Engineer: An arginine stands out on a helical face of this target, oyster tetratricopeptide repeat protein 9C, with several lysines nearby. The target sequence is MAKAVQKPLDEDMIASAERFKMEGNEFFKTKNTKKAMGKYHRAILQLKGVGSDEKMGALLGADIQPKKLSADMEEKFIKLKTDCYNNLAACLLQEKEPNYSKIVEYCEEVLLVSPVNAKAHHRKGVALYHLTNYEESMSSLLKADQSDSSTKKYIQMCKKEIEKQDIKLQATYKAMFGGSSKSKSDNVNNVSVNSNHLSSGDAPSNGISDINETS

The starting 73-residue minibinder is MSVPEQRRRIREAMERNPESEVGLAASVAEVARAAGRDVSDEFLDRVDDLTVDDIDGLDDETVDLVYRALRRR

Predicted starting complex, target first:
Amino acid sequence: MAKAVQKPLDEDMIASAERFKMEGNEFFKTKNTKKAMGKYHRAILQLKGVGSDEKMGALLGADIQPKKLSADMEEKFIKLKTDCYNNLAACLLQEKEPNYSKIVEYCEEVLLVSPVNAKAHHRKGVALYHLTNYEESMSSLLKADQSDSSTKKYIQMCKKEIEKQDIKLQATYKAMFGGSSKSKSDNVNNVSVNSNHLSSGDAPSNGISDINETS
Amino acid sequence: MSVPEQRRRIREAMERNPESEVGLAASVAEVARAAGRDVSDEFLDRVDDLTVDDIDGLDDETVDLVYRALRRR
């Protein structure tokens, strides 16, 4: 191409992201979830371009005074990023077979810029429950809105599953090390190989106090 | 890779994993930008609307962009 592609200004990319988010919201209202998610991804792509010139200038060692977003634009940037990732997570939760790993990923993107976002903590907690990560699920749900009935329900469900895991762990431990009385391990769900054997033999990283070198 | 083989692989990816369609336009925009290409929002809206049945009607350049976008994901 004879003409160079001109990168939009940061404010223009933020404005485009806002437009894409609003278009995504319209598709969501009409239950066109795939098109809604496509628009939210388009918005996120625009937001990823924000601040890239300052990064390149610093990387190249140029004496460049970085252009900072105004406080208003920075607030809008954070809100748009938060809204788009939250909306993506909400879209995935509506699917017949939700991709819970992707939901966690999107919620974590929200929490990077908005650590106290109650909806992101709730959706992450729900997704982690369905991924059978019950302790992490409960930790996330405890940071969500505690008056929400779904949050309360999932916390109780997590407590039940953690108790089941504790019972199975005790039975496995007794079978491996104890030998006192055998529990009926065949009545326990065939969950888990004990994925974390206690590794007391792991060599911790020593400091650099050993100066004895040979070659 | 031939364009007919690219079309076949695109259709297979879309049929076997419907999630492969999600965010495809954003991925295509990234591939085009990396190649120094400017693509319109109207083009990207059409990419977001693609179905398996649309793949045979795409021009060869579009097939290549879509194929590369799917490969990078």
């Amino acid at each position: 191409m004879a003409k160079a592609v001109q990168k939009p200004l940061d404010e223009d990319m933020i404005a485009s992201a806002e437009r894409f988010k609003m278009e995504g919201n319209e598709f969501f209202k009409t239950k066109n979830t795939k098109k809604a998610m496509g628009k939210y991804h388009r918005a996120i792509l625009q937001l990823k371009g924000v601040g890239s010139d300052e990064k390149m200038g610093a990387l190249l060692g140029a004496d460049i005074q970085p252009k900072k977003l105004s406080a208003d634009m920075e607030e809008k940037f954070i809100k748009l990023k938060t809204d788009c990732y939250n909306n993506l997570a909400a879209c995935l939760l509506q699917e017949k077979e939700p991709n819970y790993s992707k939901i966690v990923e999107y919620c974590e993107e929200v929490l990077l810029v908005s650590p106290v976002n109650a909806k992101a903590h709730h959706r992450k907690g729900v997704a982690l429950y369905h991924l059978t990560n019950y302790e992490e699920s409960m930790s996330s749900l405890l940071k969500a809105d505690q008056s929400d009935s779904s949050t309360k329900k999932y916390i109780q469900m997590c407590k039940k599953e953690i108790e089941k895991q504790d019972i199975k762990l005790q039975a496995t431990y007794k079978a491996m090390f104890g030998g006192s009385s055998k529990s009926k391990s065949d009545n326990v769900n065939n969950v888990s190989v004990n994925s974390n054997h206690l590794s007391s033999g792991d060599a911790p990283s020593n400091g650099i106090s050993d100066i004895n070198e040979t070659s | 890779m031939s364009v007919p083989e690219q079309r076949r692989r695109i259709r297979e990816a879309m049929e076997r994993n419907p999630e492969s369609e999600v965010g495809l336009a954003a991925s295509v925009a990234e591939v085009a930008r990396a190649a120094g290409r400017d693509v319109s929002d109207e083009f990207l809206d059409r990419v977001d609307d693609l179905t398996v049945d649309d793949i045979d009607g795409l021009d060869d350049e579009t097939v290549d962009l879509v194929y590369r976008a799917l490969r990078r994901r």

Analyst: That is target R42, and the binder's third helix meets it with L44 and the aspartates D41, D45 and D48. Every structure and binding effect here comes from computation, not from the laboratory.

Engineer: One mutant combines E19D, at a loop residue with no steady contact, and D41L, at a salt bridge to target R42. Is it predicted to outperform the starting design?

Analyst: No, it underperforms, with no reliable pose. Leucine cannot pair with arginine, a plausible cause, though E19D may contribute.

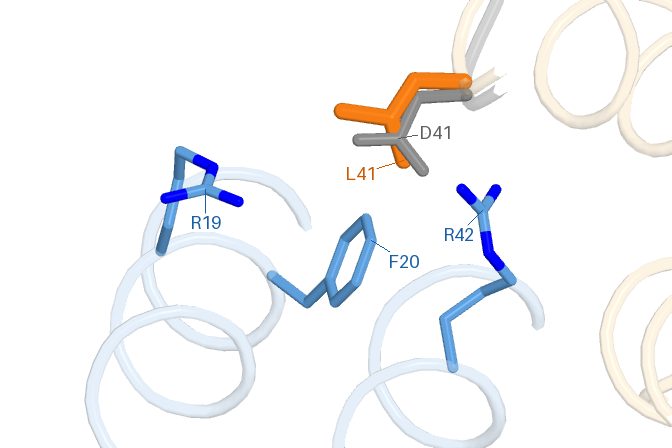
D41L laid onto the earlier pose near target R19, F20 and R42, with the old side chain gray, the new one orange and target residues blue. These views use one predicted model apiece and draw its polar contacts as dashes; the discussion ignores those that don't recur across predictions.

Engineer: Binder E21, in a loop, forms a salt bridge with target K34, and E30, in the second helix, rests on target L45. True or false: E21T with E30M is predicted to bind less tightly.

Analyst: False, it binds more tightly in the model and becomes the incumbent. T21 hydrogen-bonds to K34, binder V22 now leans on that lysine, and M30 grazes L45, while D48 loses its bridge to R42. The loop may sit better, but neither replacement is isolated.

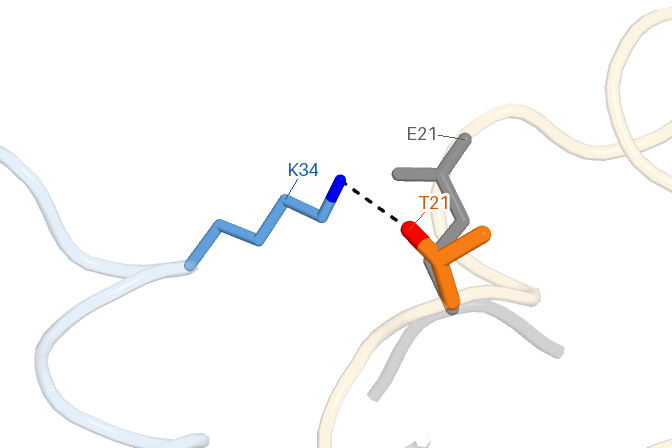
E21T beside target K34.

Engineer: T21E replaces that hydrogen-bonding threonine, A32L changes a helix residue without steady contact, and D41E lengthens a side chain bridging target R19 and R42. Helps, hurts or neutral?

Analyst: Hurts badly in the prediction, leaving the placement uncertain. Glutamate keeps the charge at 41, so reach may matter, but all three are suspects.

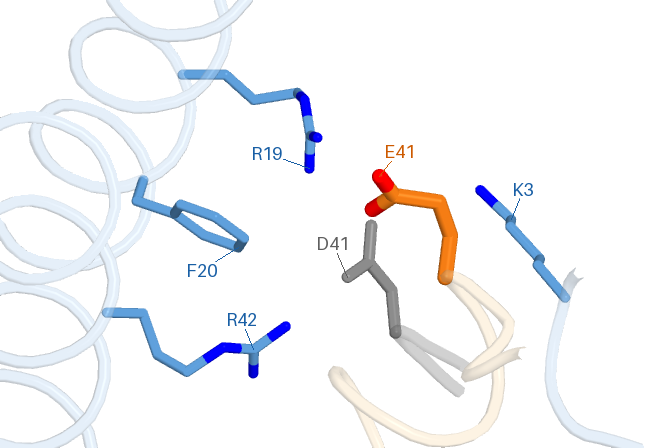
D41E laid onto the earlier pose near target R19, F20 and R42.

Engineer: In the binder loop, P18 has no lasting contact and G23 brushes target G38 and H41. Do P18Q and G23L make the modelled binder less sticky?

Analyst: Yes, much less, and no clear pose emerges. Leucine may not fit where glycine did, or losing proline may loosen the loop.

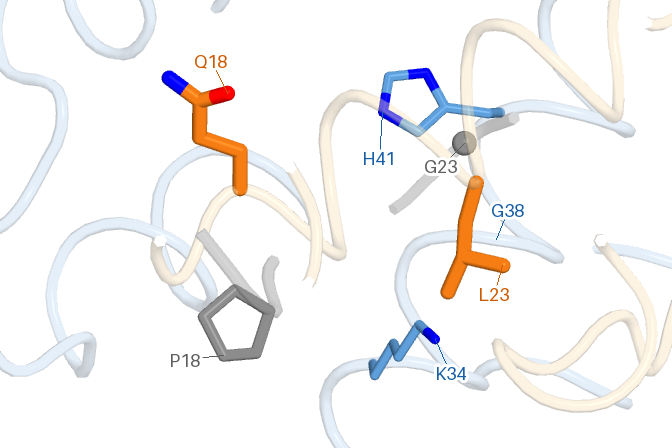
G23L and P18Q laid onto the earlier pose near target K34, G38 and H41.

Engineer: Binder A29 skims target L45, and L44 lies against R42. Is A29S with L44Y expected to beat the incumbent?

Analyst: No, it falls far short, without a dependable pose. Tyrosine could crowd the arginine, and serine may suit a greasy neighbour poorly.

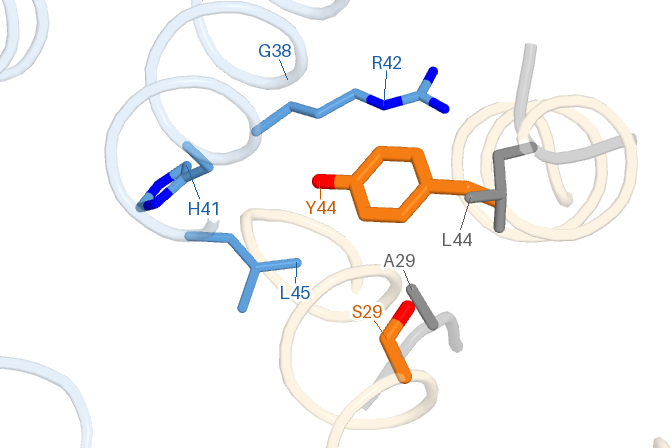
L44Y and A29S near target H41, R42 and L45.

Engineer: Loop residue V22 nestles against target K34 and M37. True or false: V22W alone weakens predicted binding.

Analyst: True, by a lot. The complex is unresolved, so perhaps the large ring is hard to accommodate in this version of the binder.

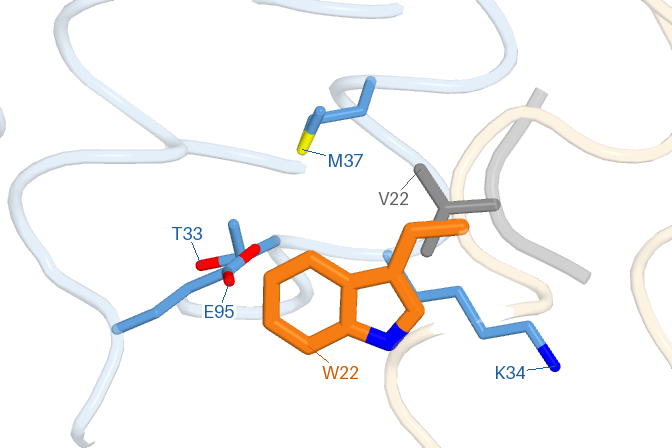
V22W near target T33, K34, M37 and E95.

Engineer: Binder L44 contacts target R42, D48 grazes K34 and G38, and D49 pairs with K35. How do L44D, D48W and D49Y rate together?

Analyst: They hurt predicted binding severely, and no convincing pose remains. Trading two acids for bulky rings probably suits this basic face poorly, as may losing the leucine.

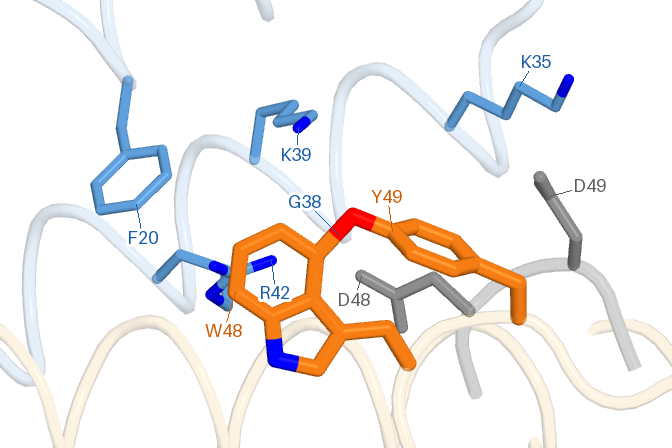
D48W and D49Y laid onto the earlier pose near target K35, K39 and R42.

Engineer: Binder D38 brushes target K3 and A4, D45 bridges K39 and R42, and D49 bridges K35. Is the D38L, D45N, D49E mutant less sticky in the model?

Analyst: Yes, far less, with its position in doubt. Asparagine keeps roughly the shape of D45 without the charge, a likely cost, though the other replacements cloud that.

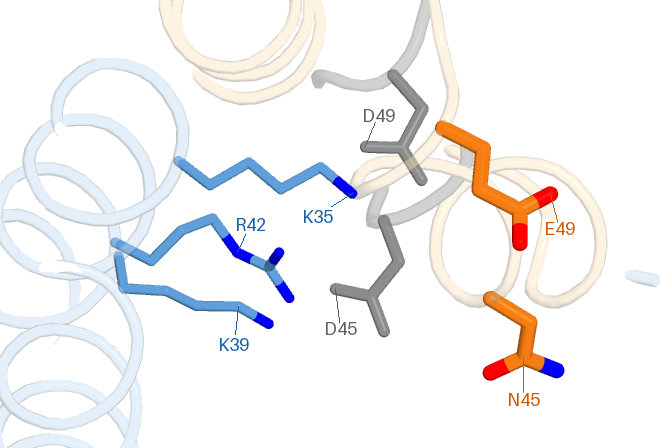
D45N and D49E laid onto the earlier pose near target K35, K39 and R42.

Engineer: S40A changes a loop serine just reaching target K3, and D45E lengthens the acid that pairs with K39 and R42. Does the prediction favor this mutant?

Analyst: No, it trails badly and has no trustworthy pose. The paired bridges may need aspartate's length, or S40 may help start the third helix.

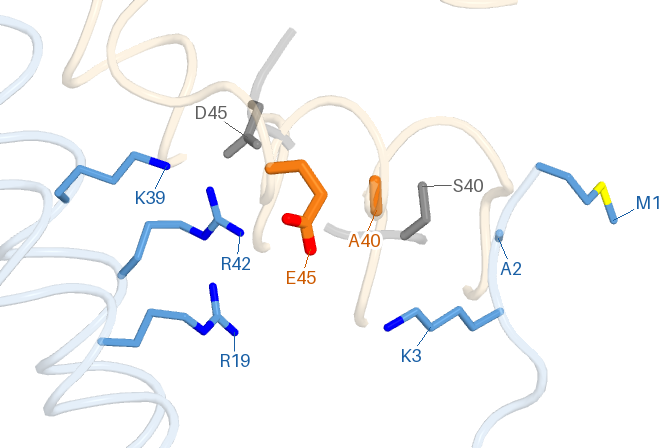
D45E and S40A laid onto the earlier pose near target K3, K39 and R42.

Engineer: Now V22W, at the valine against target K34 and M37, comes with A25G and A35E in the second helix. A25 grazes R42, and A35 has no steady partner. True or false: predicted binding is weaker.

Analyst: False, it is tighter, and this becomes the incumbent. W22 spreads across target T33, K34, M37 and E95, and the binder's L50 backbone gains a hydrogen bond to K34. G25 still grazes R42, and E35 has no steady contact. Since V22W alone fares badly, one or both companions matter. Glycine may let the binder settle around the ring, but the contacts don't establish that.

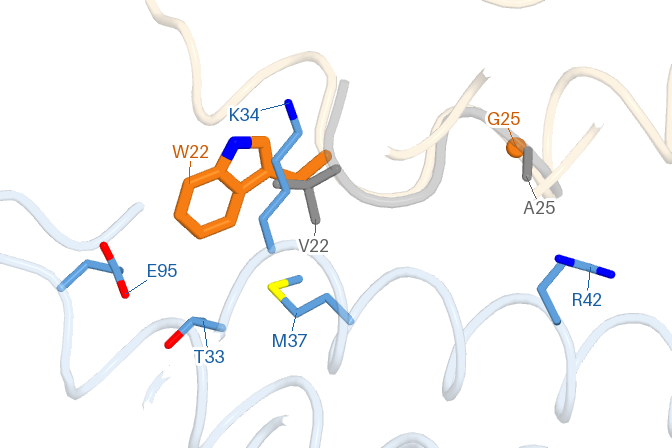
V22W and A25G near target T33, K34, M37, R42 and E95.

Engineer: Binder A29 skims target L45, D41 pairs with R42, and loop residue L50 has that backbone bond to K34. How would you rate A29G, D41E and L50Q together?

Analyst: They are predicted to hurt greatly, with no settled pose. D41E again appears in a losing mutant, though another glycine could also destabilize the second helix.

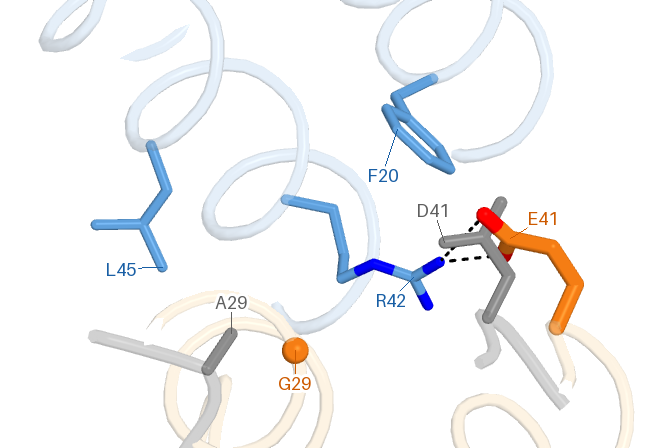
D41E and A29G near target F20, R42 and L45.

Engineer: Binder E19 now presses against target E95, a like charge. D48 lightly touches K34, G38 and R42, and L50 bonds to K34. Do E19A, D48E and L50M reduce predicted stickiness?

Analyst: Yes, sharply, and the docking is uncertain. Alanine should relieve the repulsion, so the cost may lie in lost packing or in the other two replacements.

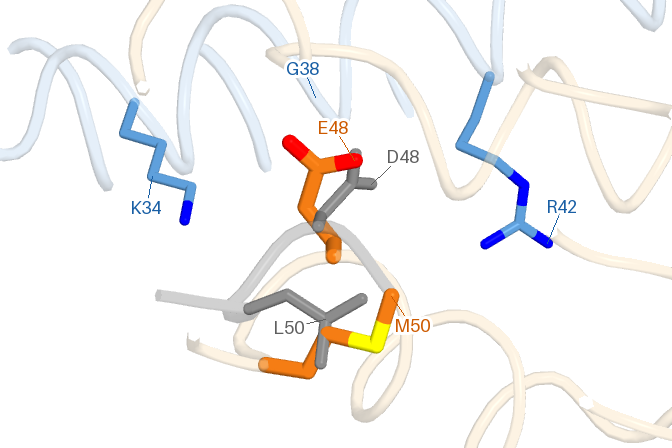
D48E and L50M near target K34, G38 and R42.

Engineer: L44F, D49S and L50G alter residues touching target R42, K35 and K34, respectively. Does that mutant outperform the incumbent in the model?

Analyst: No, it does far worse and lacks a credible pose. Ring bulk, lost charge or a floppier backbone could each be responsible.

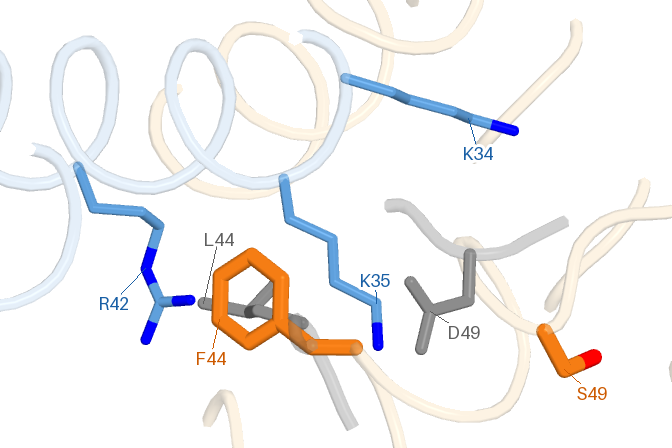
L44F and D49S laid onto the earlier pose near target K34, K35 and R42.

Engineer: D41K alone changes the aspartate paired with target R42. True or false: expected binding drops.

Analyst: True, steeply, with no reliable placement. Lysine presumably turns attraction to the arginine into repulsion.

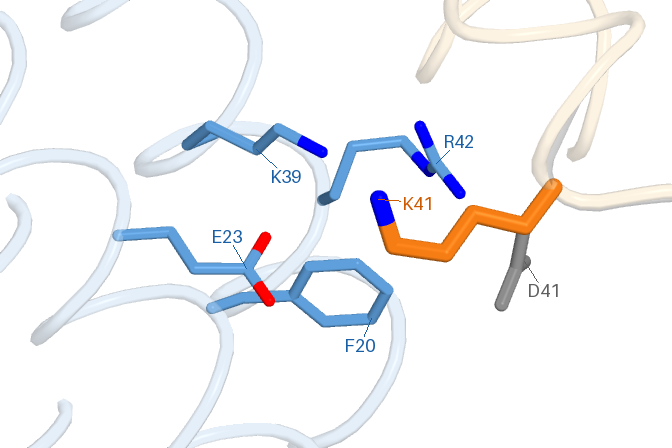
D41K laid onto the earlier pose near target F20, K39 and R42.

Engineer: E19V alone changes the loop glutamate lying against target E95. Helps, hurts or neutral?

Analyst: Helps greatly in the prediction, so it is carried forward. V19 keeps the packing against E95, and binder D48 regains its bridge to R42. Valine probably removes the repulsion while still covering the surface.

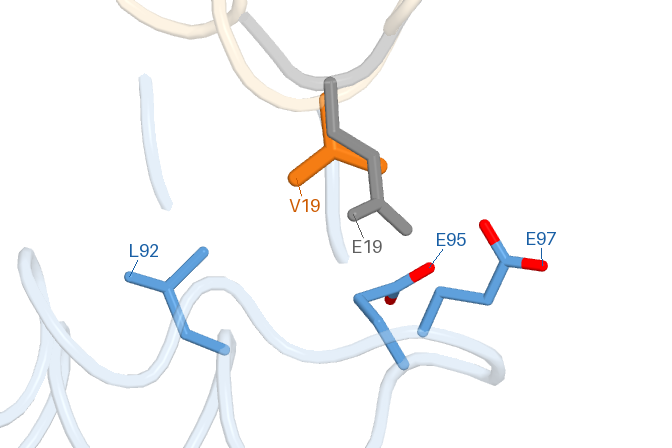
E19V near target L92, E95 and E97.

Engineer: Which design is best overall?

Analyst: This incumbent, with E19V, E21T, V22W, A25G, E30M and A35E. Its modelled interface is confident and its predicted binding far better than the start's. The sequence is MSVPEQRRRIREAMERNPVSTWGLGASVAMVARAEGRDVSDEFLDRVDDLTVDDIDGLDDETVDLVYRALRRR

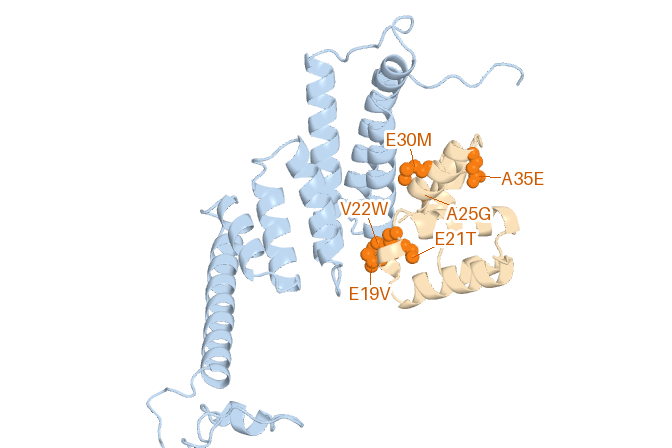
The final complex, target pale blue and binder pale orange, with side chains that differ from the start as orange spheres.

Engineer: What does this target want from a binder?

Analyst: The predictions favor short acids at binder 41, 45 and 48 around target R42, with D45 also reaching K39 and L44 lying against the arginine. Binder A26 fits against target H41, R42 and L45, M30 adds nonpolar cover on L45, and the L50 backbone bonds to K34. In the loop, they favor uncharged valine at 19 against target E95, and tryptophan at 22 over T33, K34 and E95, though only as seen together with G25 and E35.

They disfavor a positive charge at binder 41 and an acid facing target E95. Longer acids at 41, 45 or 48, rings at 44 and bulk at 23 also look risky, but each appears only alongside other replacements.